# Nanobody design against a bacterial CdiA-CT RNase A domain

The site on this target poses a problem of mixed chemistry. Helices, strands and loops place nonpolar side chains beside acids, bases and backbone groups, so a binder has to cover the former while leaving the latter with water or suitable partners. The target is a bacterial CdiA-CT RNase A domain-containing protein from Nocardiopsaceae bacterium YIM 96095, and the binder was a 120-residue nanobody. All structures and outcomes here are predictions from a structural model, plausible but untested by experiment.

Target sequence: MGGHTLDRHVGKDVEWLRRRAERDDLPQASSFTDQRTAEIAISNSLARNQNRIDNWINDADDAGQLVISKDPAGGNVGPIVRRDGSVKDGRKVTIVLRKDPNSDTGYRVHTAYPDK

Starting nanobody sequence: QVQLVESGGGLVQAGGSLRLSCAASGSSIILYVMGWYRQAPGKQREVVATSPFIGITKYADSVKGRFTISRDNDKNTVDLQMNNLKPEDTADYYCRAESLLESSPQYDYWGQGTQVTVSS

Predicted starting complex, target first:
Amino acid sequence: MGGHTLDRHVGKDVEWLRRRAERDDLPQASSFTDQRTAEIAISNSLARNQNRIDNWINDADDAGQLVISKDPAGGNVGPIVRRDGSVKDGRKVTIVLRKDPNSDTGYRVHTAYPDK
Amino acid sequence: QVQLVESGGGLVQAGGSLRLSCAASGSSIILYVMGWYRQAPGKQREVVATSPFIGITKYADSVKGRFTISRDNDKNTVDLQMNNLKPEDTADYYCRAESLLESSPQYDYWGQGTQVTVSS
Repeated sequence: MGGHTLDRHVGKDVEWLRRRAERDDLPQASSFTDQRTAEIAISNSLARNQNRIDNWINDADDAGQLVISKDPAGGNVGPIVRRDGSVKDGRKVTIVLRKDPNSDTGYRVHTAYPDK
Repeated sequence: QVQLVESGGGLVQAGGSLRLSCAASGSSIILYVMGWYRQAPGKQREVVATSPFIGITKYADSVKGRFTISRDNDKNTVDLQMNNLKPEDTADYYCRAESLLESSPQYDYWGQGTQVTVSS
């Protein structure tokens, strides 16, 4: 399991996202406009949340994921397509982190996507 | 995905300095932890320094105060300034890029290495 963010949340157009929401029975699906947009949005959000991430990493009793939910992105980072077909600008980012003792930082980004 | 090419190695006298450079291509390094590693003859490869885009640069105890890692996301490079070199710094030096994103099949990318020899 790798590339989750890149496979499902980068560079997807509205029609692809609508089909995914319908196919996977999701209330919505979203995608960053392109890889550069995703990189900037993710890196900025991680930087803003550095203290929270450090606290989570250093809490040895916390085995769960860290969800940085609906963090403001400072602009439109990609479309959000709802099941009914309506489209909204994603102006926030949601990032899911998992601890990974084999990584240098102790964690990896499991997934990230534009949010509202 | 990302390819890494090291340069700047060579022969230097103890007390001297060298600057190693790692040029990345194929992908931006912005969401990678970049690092320099070394392997001396007969020893295991060891971490020298790491530079996440976000967070604290880390150094092996043996190089603290003498080596400085720096990254340039615009040039897509990561450099290692090595000062006050000692014979025990003699090794092959390798650049590493570790993806911050979960990726399959590969999280790690390595360069081919550059040789540093420090003579007494």

Residues are numbered sequentially along each chain, not by an antibody scheme. In the starting model, the binder's CDR1 and CDR2 lay against the target helix that carries E39, I42, S43, L46 and A47, while CDR3 ran along the target strand from Y107 to H110. Each variant made one edit to the baseline, meaning the best design up to that point.

## The strand and helix contacts

The outcome of L101D, in CDR3, was a large loss in predicted engagement of the target. The binder's leucine had rested against the target's L6 and V109, and with aspartate the model could not place the binder reliably. A short, charged side chain probably could neither cover these nonpolar residues nor recover the cost of shedding its water. The baseline kept L101.

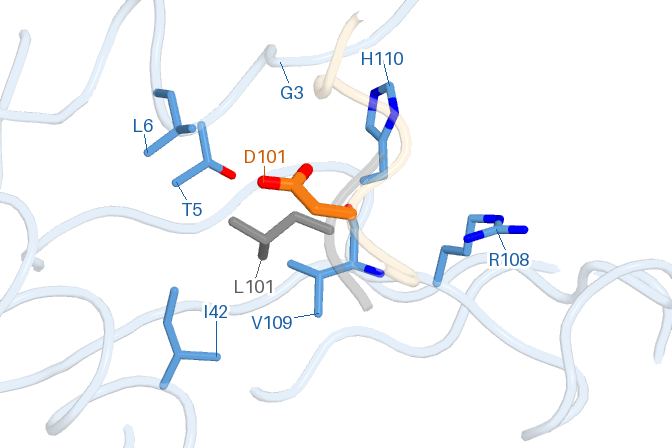
L101D laid onto the earlier pose near target L6, I42 and V109, with the old side chain in gray, the new one in orange and target residues in blue. These views use one predicted model apiece and draw its polar contacts as dashes; the text counts only contacts that most of the models share.

When I54P went into CDR2, predicted affinity rose. Isoleucine had touched L46 and A47 on the target helix, and proline kept both contacts while adding the target's S43. Its compact ring may have fitted the helix surface more closely, and its restricted backbone may have steadied the loop. This variant became the baseline.

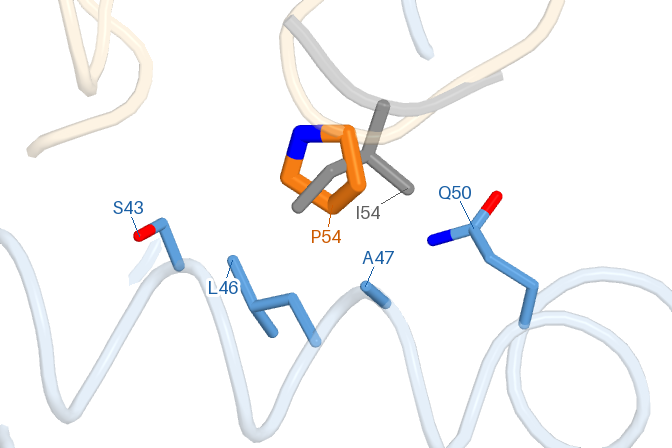
I54P beside target S43, L46, A47 and Q50.

L100T, in CDR3, seemed to hurt predicted binding. Leucine had lain against the target's T105 and Y107. Threonine lost both contacts, keeping only the backbone hydrogen bond to target V109. Elsewhere the binder's P52 reached target T105, but its E98 lost a hydrogen bond to the backbone of target D104. The shorter, more polar side chain apparently left a nonpolar surface uncovered, and the edit was dropped.

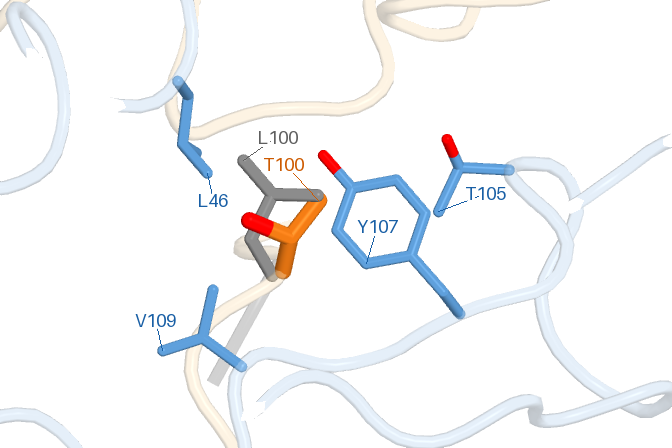
L100T with target L46, T105, Y107 and V109.

With L31E, in CDR1, the binder was expected to hold the target far less avidly. Leucine had fitted against E39, I42 and S43 of the target helix, whereas the glutamate variant had no dependable pose. In the earlier arrangement, the edit would have put a carboxylate next to both the acidic E39 and the nonpolar I42, a likely mismatch on each side. L31 stayed.

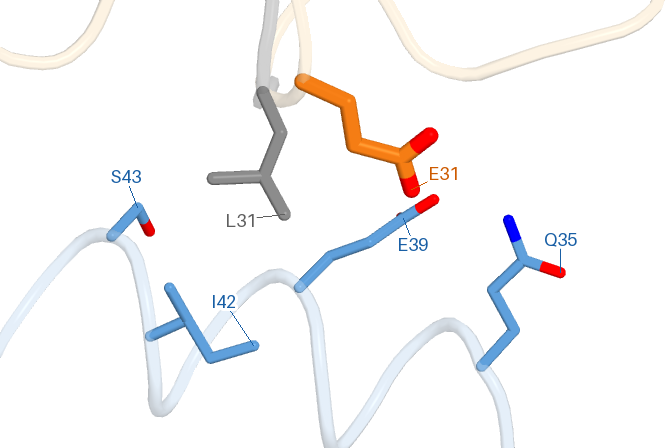
L31E laid onto the earlier pose near target Q35, E39, I42 and S43.

## CDR3 around the target's R108

For Y107E, in the binder's CDR3, the outcome was an improvement in predicted engagement. The tyrosine had leaned on the target's R108. Glutamate made no lasting contact with the target, and the binder's neighbouring Q106 settled against R108 instead. The gain may have come from that rearrangement or from a loose attraction between the new acid and the arginine. The baseline now carried I54P/Y107E.

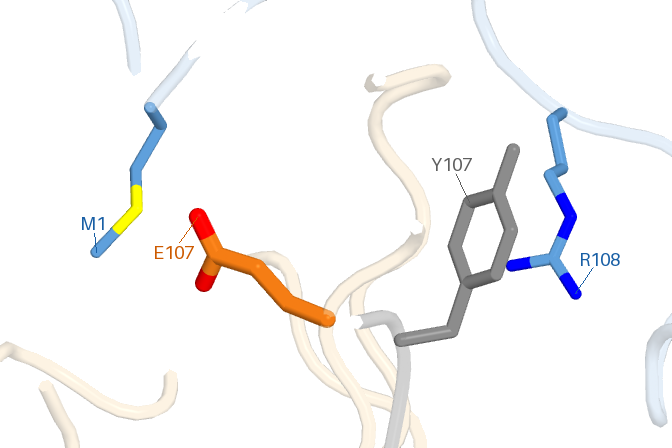
Y107E in the binder, with target M1 and R108.

Putting E107L into that baseline made predicted affinity fall. Leucine touched the target's R108, which glutamate had not, but the binder's Q106 lost its contact there and L101 lost target L6. Both tyrosine and leucine at this position had therefore contacted the arginine and fared worse than glutamate. A hydrophobic side chain here may have drawn the loop away from a better arrangement. E107 was retained.

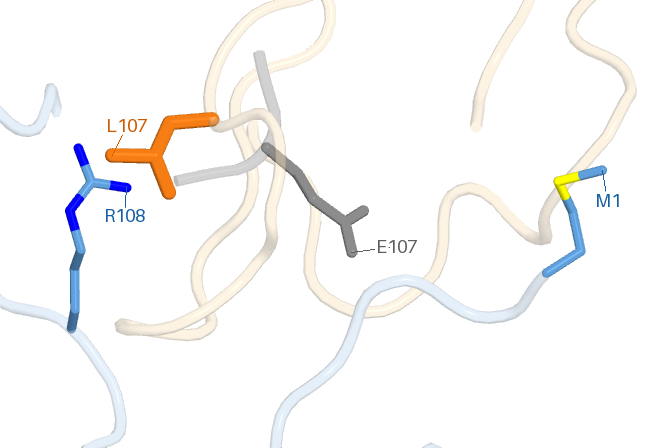
E107L in the binder, with target M1 and R108.

L100Y appeared to do serious harm to predicted binding. In this baseline, the binder's leucine touched target Y107 and shared a backbone hydrogen bond with target V109. Tyrosine kept both interactions and also reached the target's L46 and T105, so the contacts did not explain the loss. The large ring or its hydroxyl may have been awkward to accommodate between helix and strand. The baseline was unchanged.

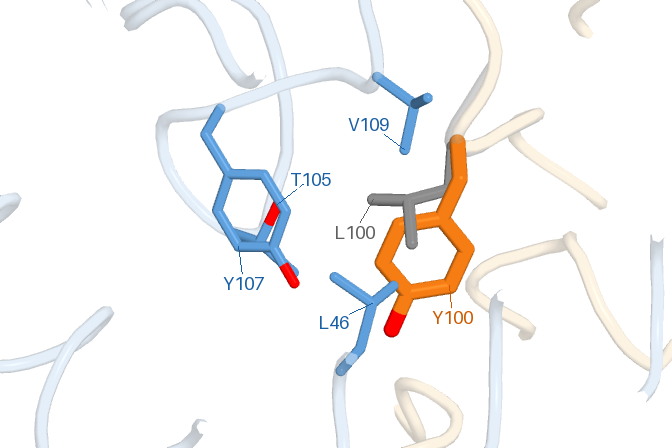
L100Y among target L46, T105, Y107 and V109.

With S103N in its CDR3, the binder was predicted to grip the target less well. Serine and asparagine each only grazed the target's G3. The differences lay elsewhere: the binder's L100 gained contact with target V109 and its E107 formed a salt bridge with target R108, while its Q106 left that arginine. The edit may have shifted the loop unfavourably, although these mixed changes gave no clear cause. Serine was kept.

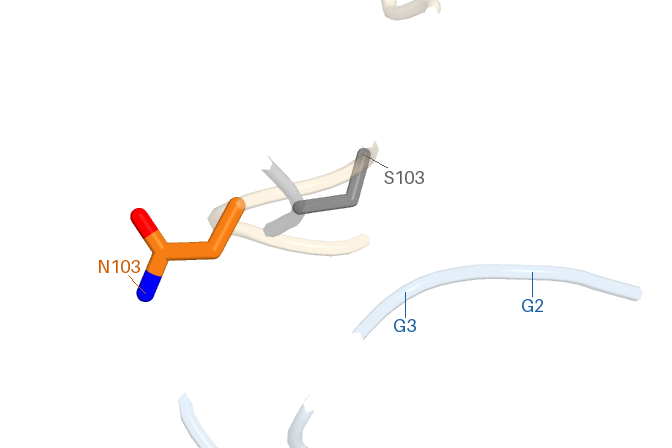
S103N in the binder, near target G2 and G3.

## The nonpolar face along the helix

The outcome of L31Y for modelled engagement was a steep loss. The binder's leucine had contacted the target's E39, I42 and S43, and with tyrosine no convincing complex emerged. Since a neutral aromatic residue had fared poorly here just as glutamate had, charge could not be the whole explanation. This spot on the helix probably called for leucine's size and shape as well as its nonpolar character, and L31 remained.

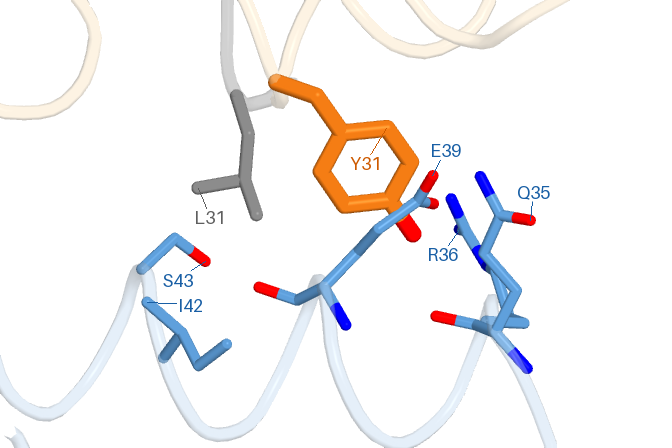
L31Y laid onto the earlier pose near target R36, E39, I42 and S43.

When L100H was introduced, predicted affinity fell sharply. Histidine preserved the backbone hydrogen bond to target V109 but lost leucine's contact with target Y107. The binder's E98 gained a hydrogen bond to target S103, while its F53 came away from target S43. Threonine, tyrosine and histidine had all kept the backbone bond and all done worse than leucine, which suggested a need for a medium-sized, wholly nonpolar side chain. The edit was set aside.

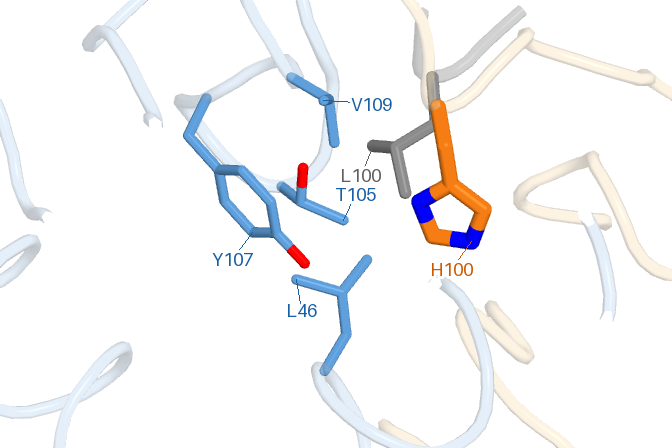
L100H with target L46, T105, Y107 and V109.

P54F, in CDR2, seemed to hurt modelled binding badly. Proline had sat against the target's S43, L46 and A47, and the phenylalanine variant could not be positioned with any certainty. Isoleucine had been tolerated here and proline preferred, so a bulky aromatic ring was probably too much for such a close approach to the helix. Losing proline's backbone restraint may have added to the cost. P54 stayed in the baseline.

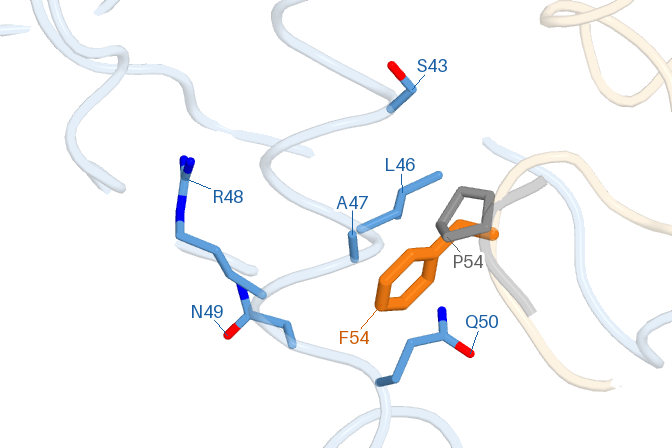
P54F laid onto the earlier pose near target S43, L46, A47 and Q50.

## Charges in and around the interface

With Q106E, in CDR3, the binder was expected to bind less avidly. Glutamine had rested against the target's R108. Glutamate formed a salt bridge with that arginine but also came close to the target's acidic D100, and the binder's L31 lost contact with target S43. Repulsion from the aspartate may have outweighed the new ion pair. The baseline kept Q106.

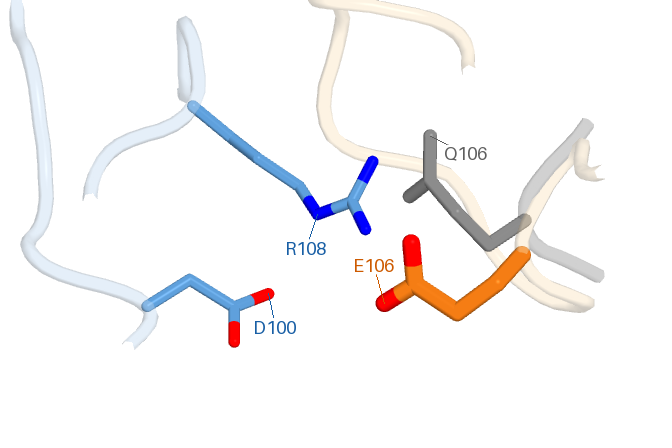
Q106E with target D100 and R108.

The outcome of T57E, in CDR2, was a gain in predicted engagement. Neither threonine nor glutamate made a persistent contact with the target, so direct interactions did not account for it. An effect on the loop's conformation or on longer-range electrostatics was possible. The edit was carried forward, making the baseline I54P/T57E/Y107E.

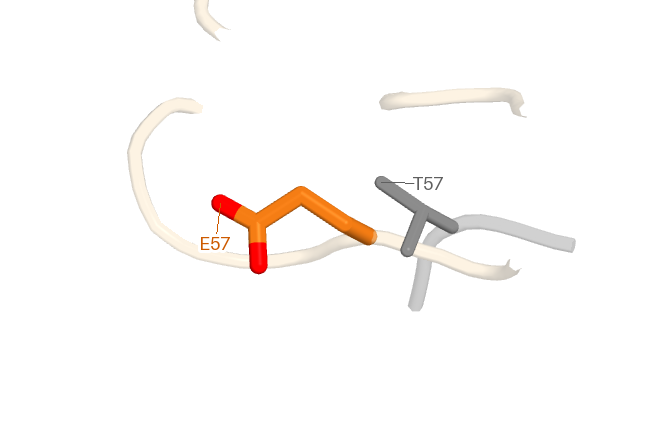
T57E in the binder, with no target residue close enough to be drawn.

Once L101E was placed in CDR3, predicted affinity dropped steeply. The binder's leucine had still been covering the target's L6 and V109, and glutamate, like aspartate before it, left the model without a trustworthy pose. An extra methylene did not help, which pointed to the carboxylate itself as the likely problem on this nonpolar patch. L101 was retained.

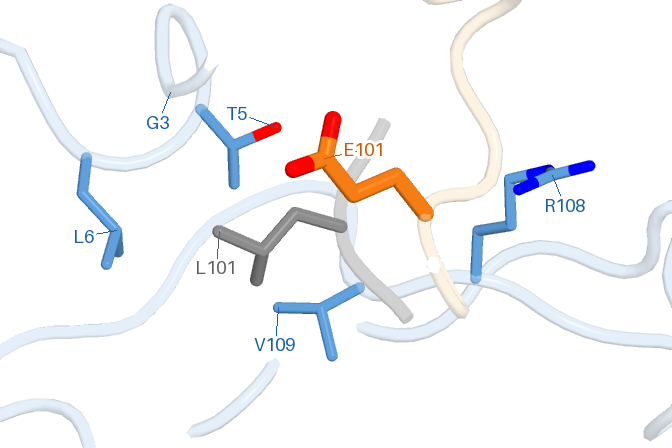
L101E laid onto the earlier pose near target T5, L6, R108 and V109.

S28R, in CDR1, appeared to weaken predicted binding. Serine had been hydrogen-bonded to the target's E39. Arginine lost that bond and brought its positive charge near the target's R36. The salt bridge between R36 and the binder's framework residue D74 also disappeared, although the binder's T50 gained contact with target D104. Repulsion and the loss of two polar interactions were the likely costs, and the edit was not kept.

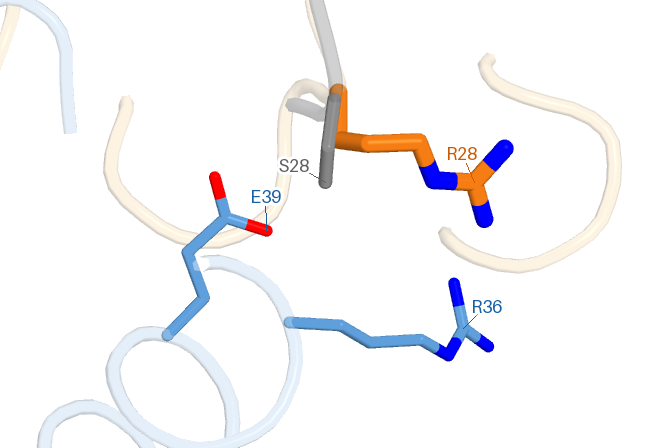
S28R near target R36 and E39.

With S103N, tried again now that the baseline included T57E, the binder was predicted to hold the target far less avidly. Its serine had brushed the target's G2 and G3, while asparagine brushed only G3. The binder's T50 gained contact with target D104, and its E107 again paired with target R108. However, its S28 lost the hydrogen bond to target E39, and its E102 lost both a backbone hydrogen bond to target T5 and its packing against R108. The larger side chain seemed to disturb the fit well beyond its own position, so serine stayed.

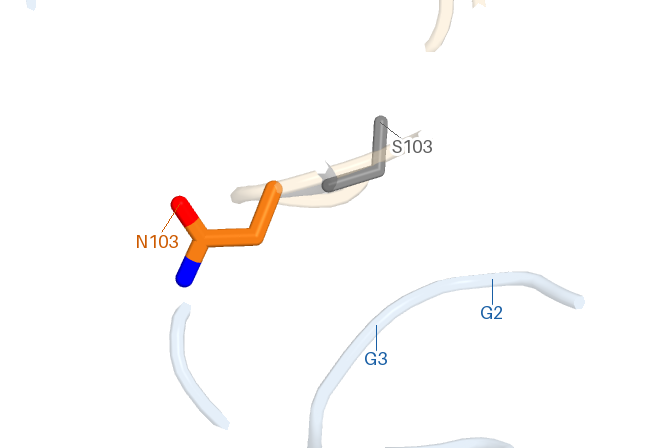
S103N in the binder carrying T57E, near target G2 and G3.

## The assembled interface

The best design overall was I54P/T57E/Y107E. Its predicted binding was far better than that of the starting nanobody, and its interface was modelled with confidence. In this model, the binder's F53 and I56 made the CDR2 contacts with the helix, and P54 was no longer among the steady contacts.

Final nanobody sequence: QVQLVESGGGLVQAGGSLRLSCAASGSSIILYVMGWYRQAPGKQREVVATSPFPGIEKYADSVKGRFTISRDNDKNTVDLQMNNLKPEDTADYYCRAESLLESSPQEDYWGQGTQVTVSS

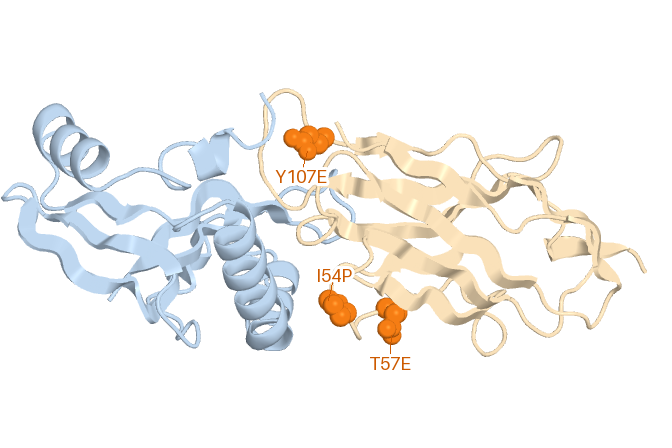
The whole final complex, with the target in pale blue, the binder in pale orange and the side chains that differ from the start as orange spheres.

## What this target wants from a binder

The predictions favoured leucine at three binder positions: L31 against the target's E39, I42 and S43, L100 against its Y107, and L101 against its L6 and V109. In CDR2 they favoured a compact proline at 54, with F53 and I56 covering the target helix between S43 and Q50.

Polar contacts completed the modelled interface. The binder's L100 and E102 made backbone hydrogen bonds with target V109, and E102 also engaged target T5, R98 and H110. The binder's E98 paired with target R108 and its D74 with target R36, although these acids and E102 were never varied. Small or neutral polar residues were preferred at the edges, namely the binder's S28, S103 and Q106. Glutamate was favoured at binder positions 57 and 107, where it made no steady contact with the target.

The predictions argued against acids at binder positions 31 and 101, aromatic rings at 31, 54 and 100, threonine at 100, asparagine at 103 and hydrophobic residues at 107. They also disfavoured a positive charge beside the target's R36 or a negative one beside its D100. Added contacts and new salt bridges were unreliable guides by themselves, and were best judged alongside what happened to the rest of the interface.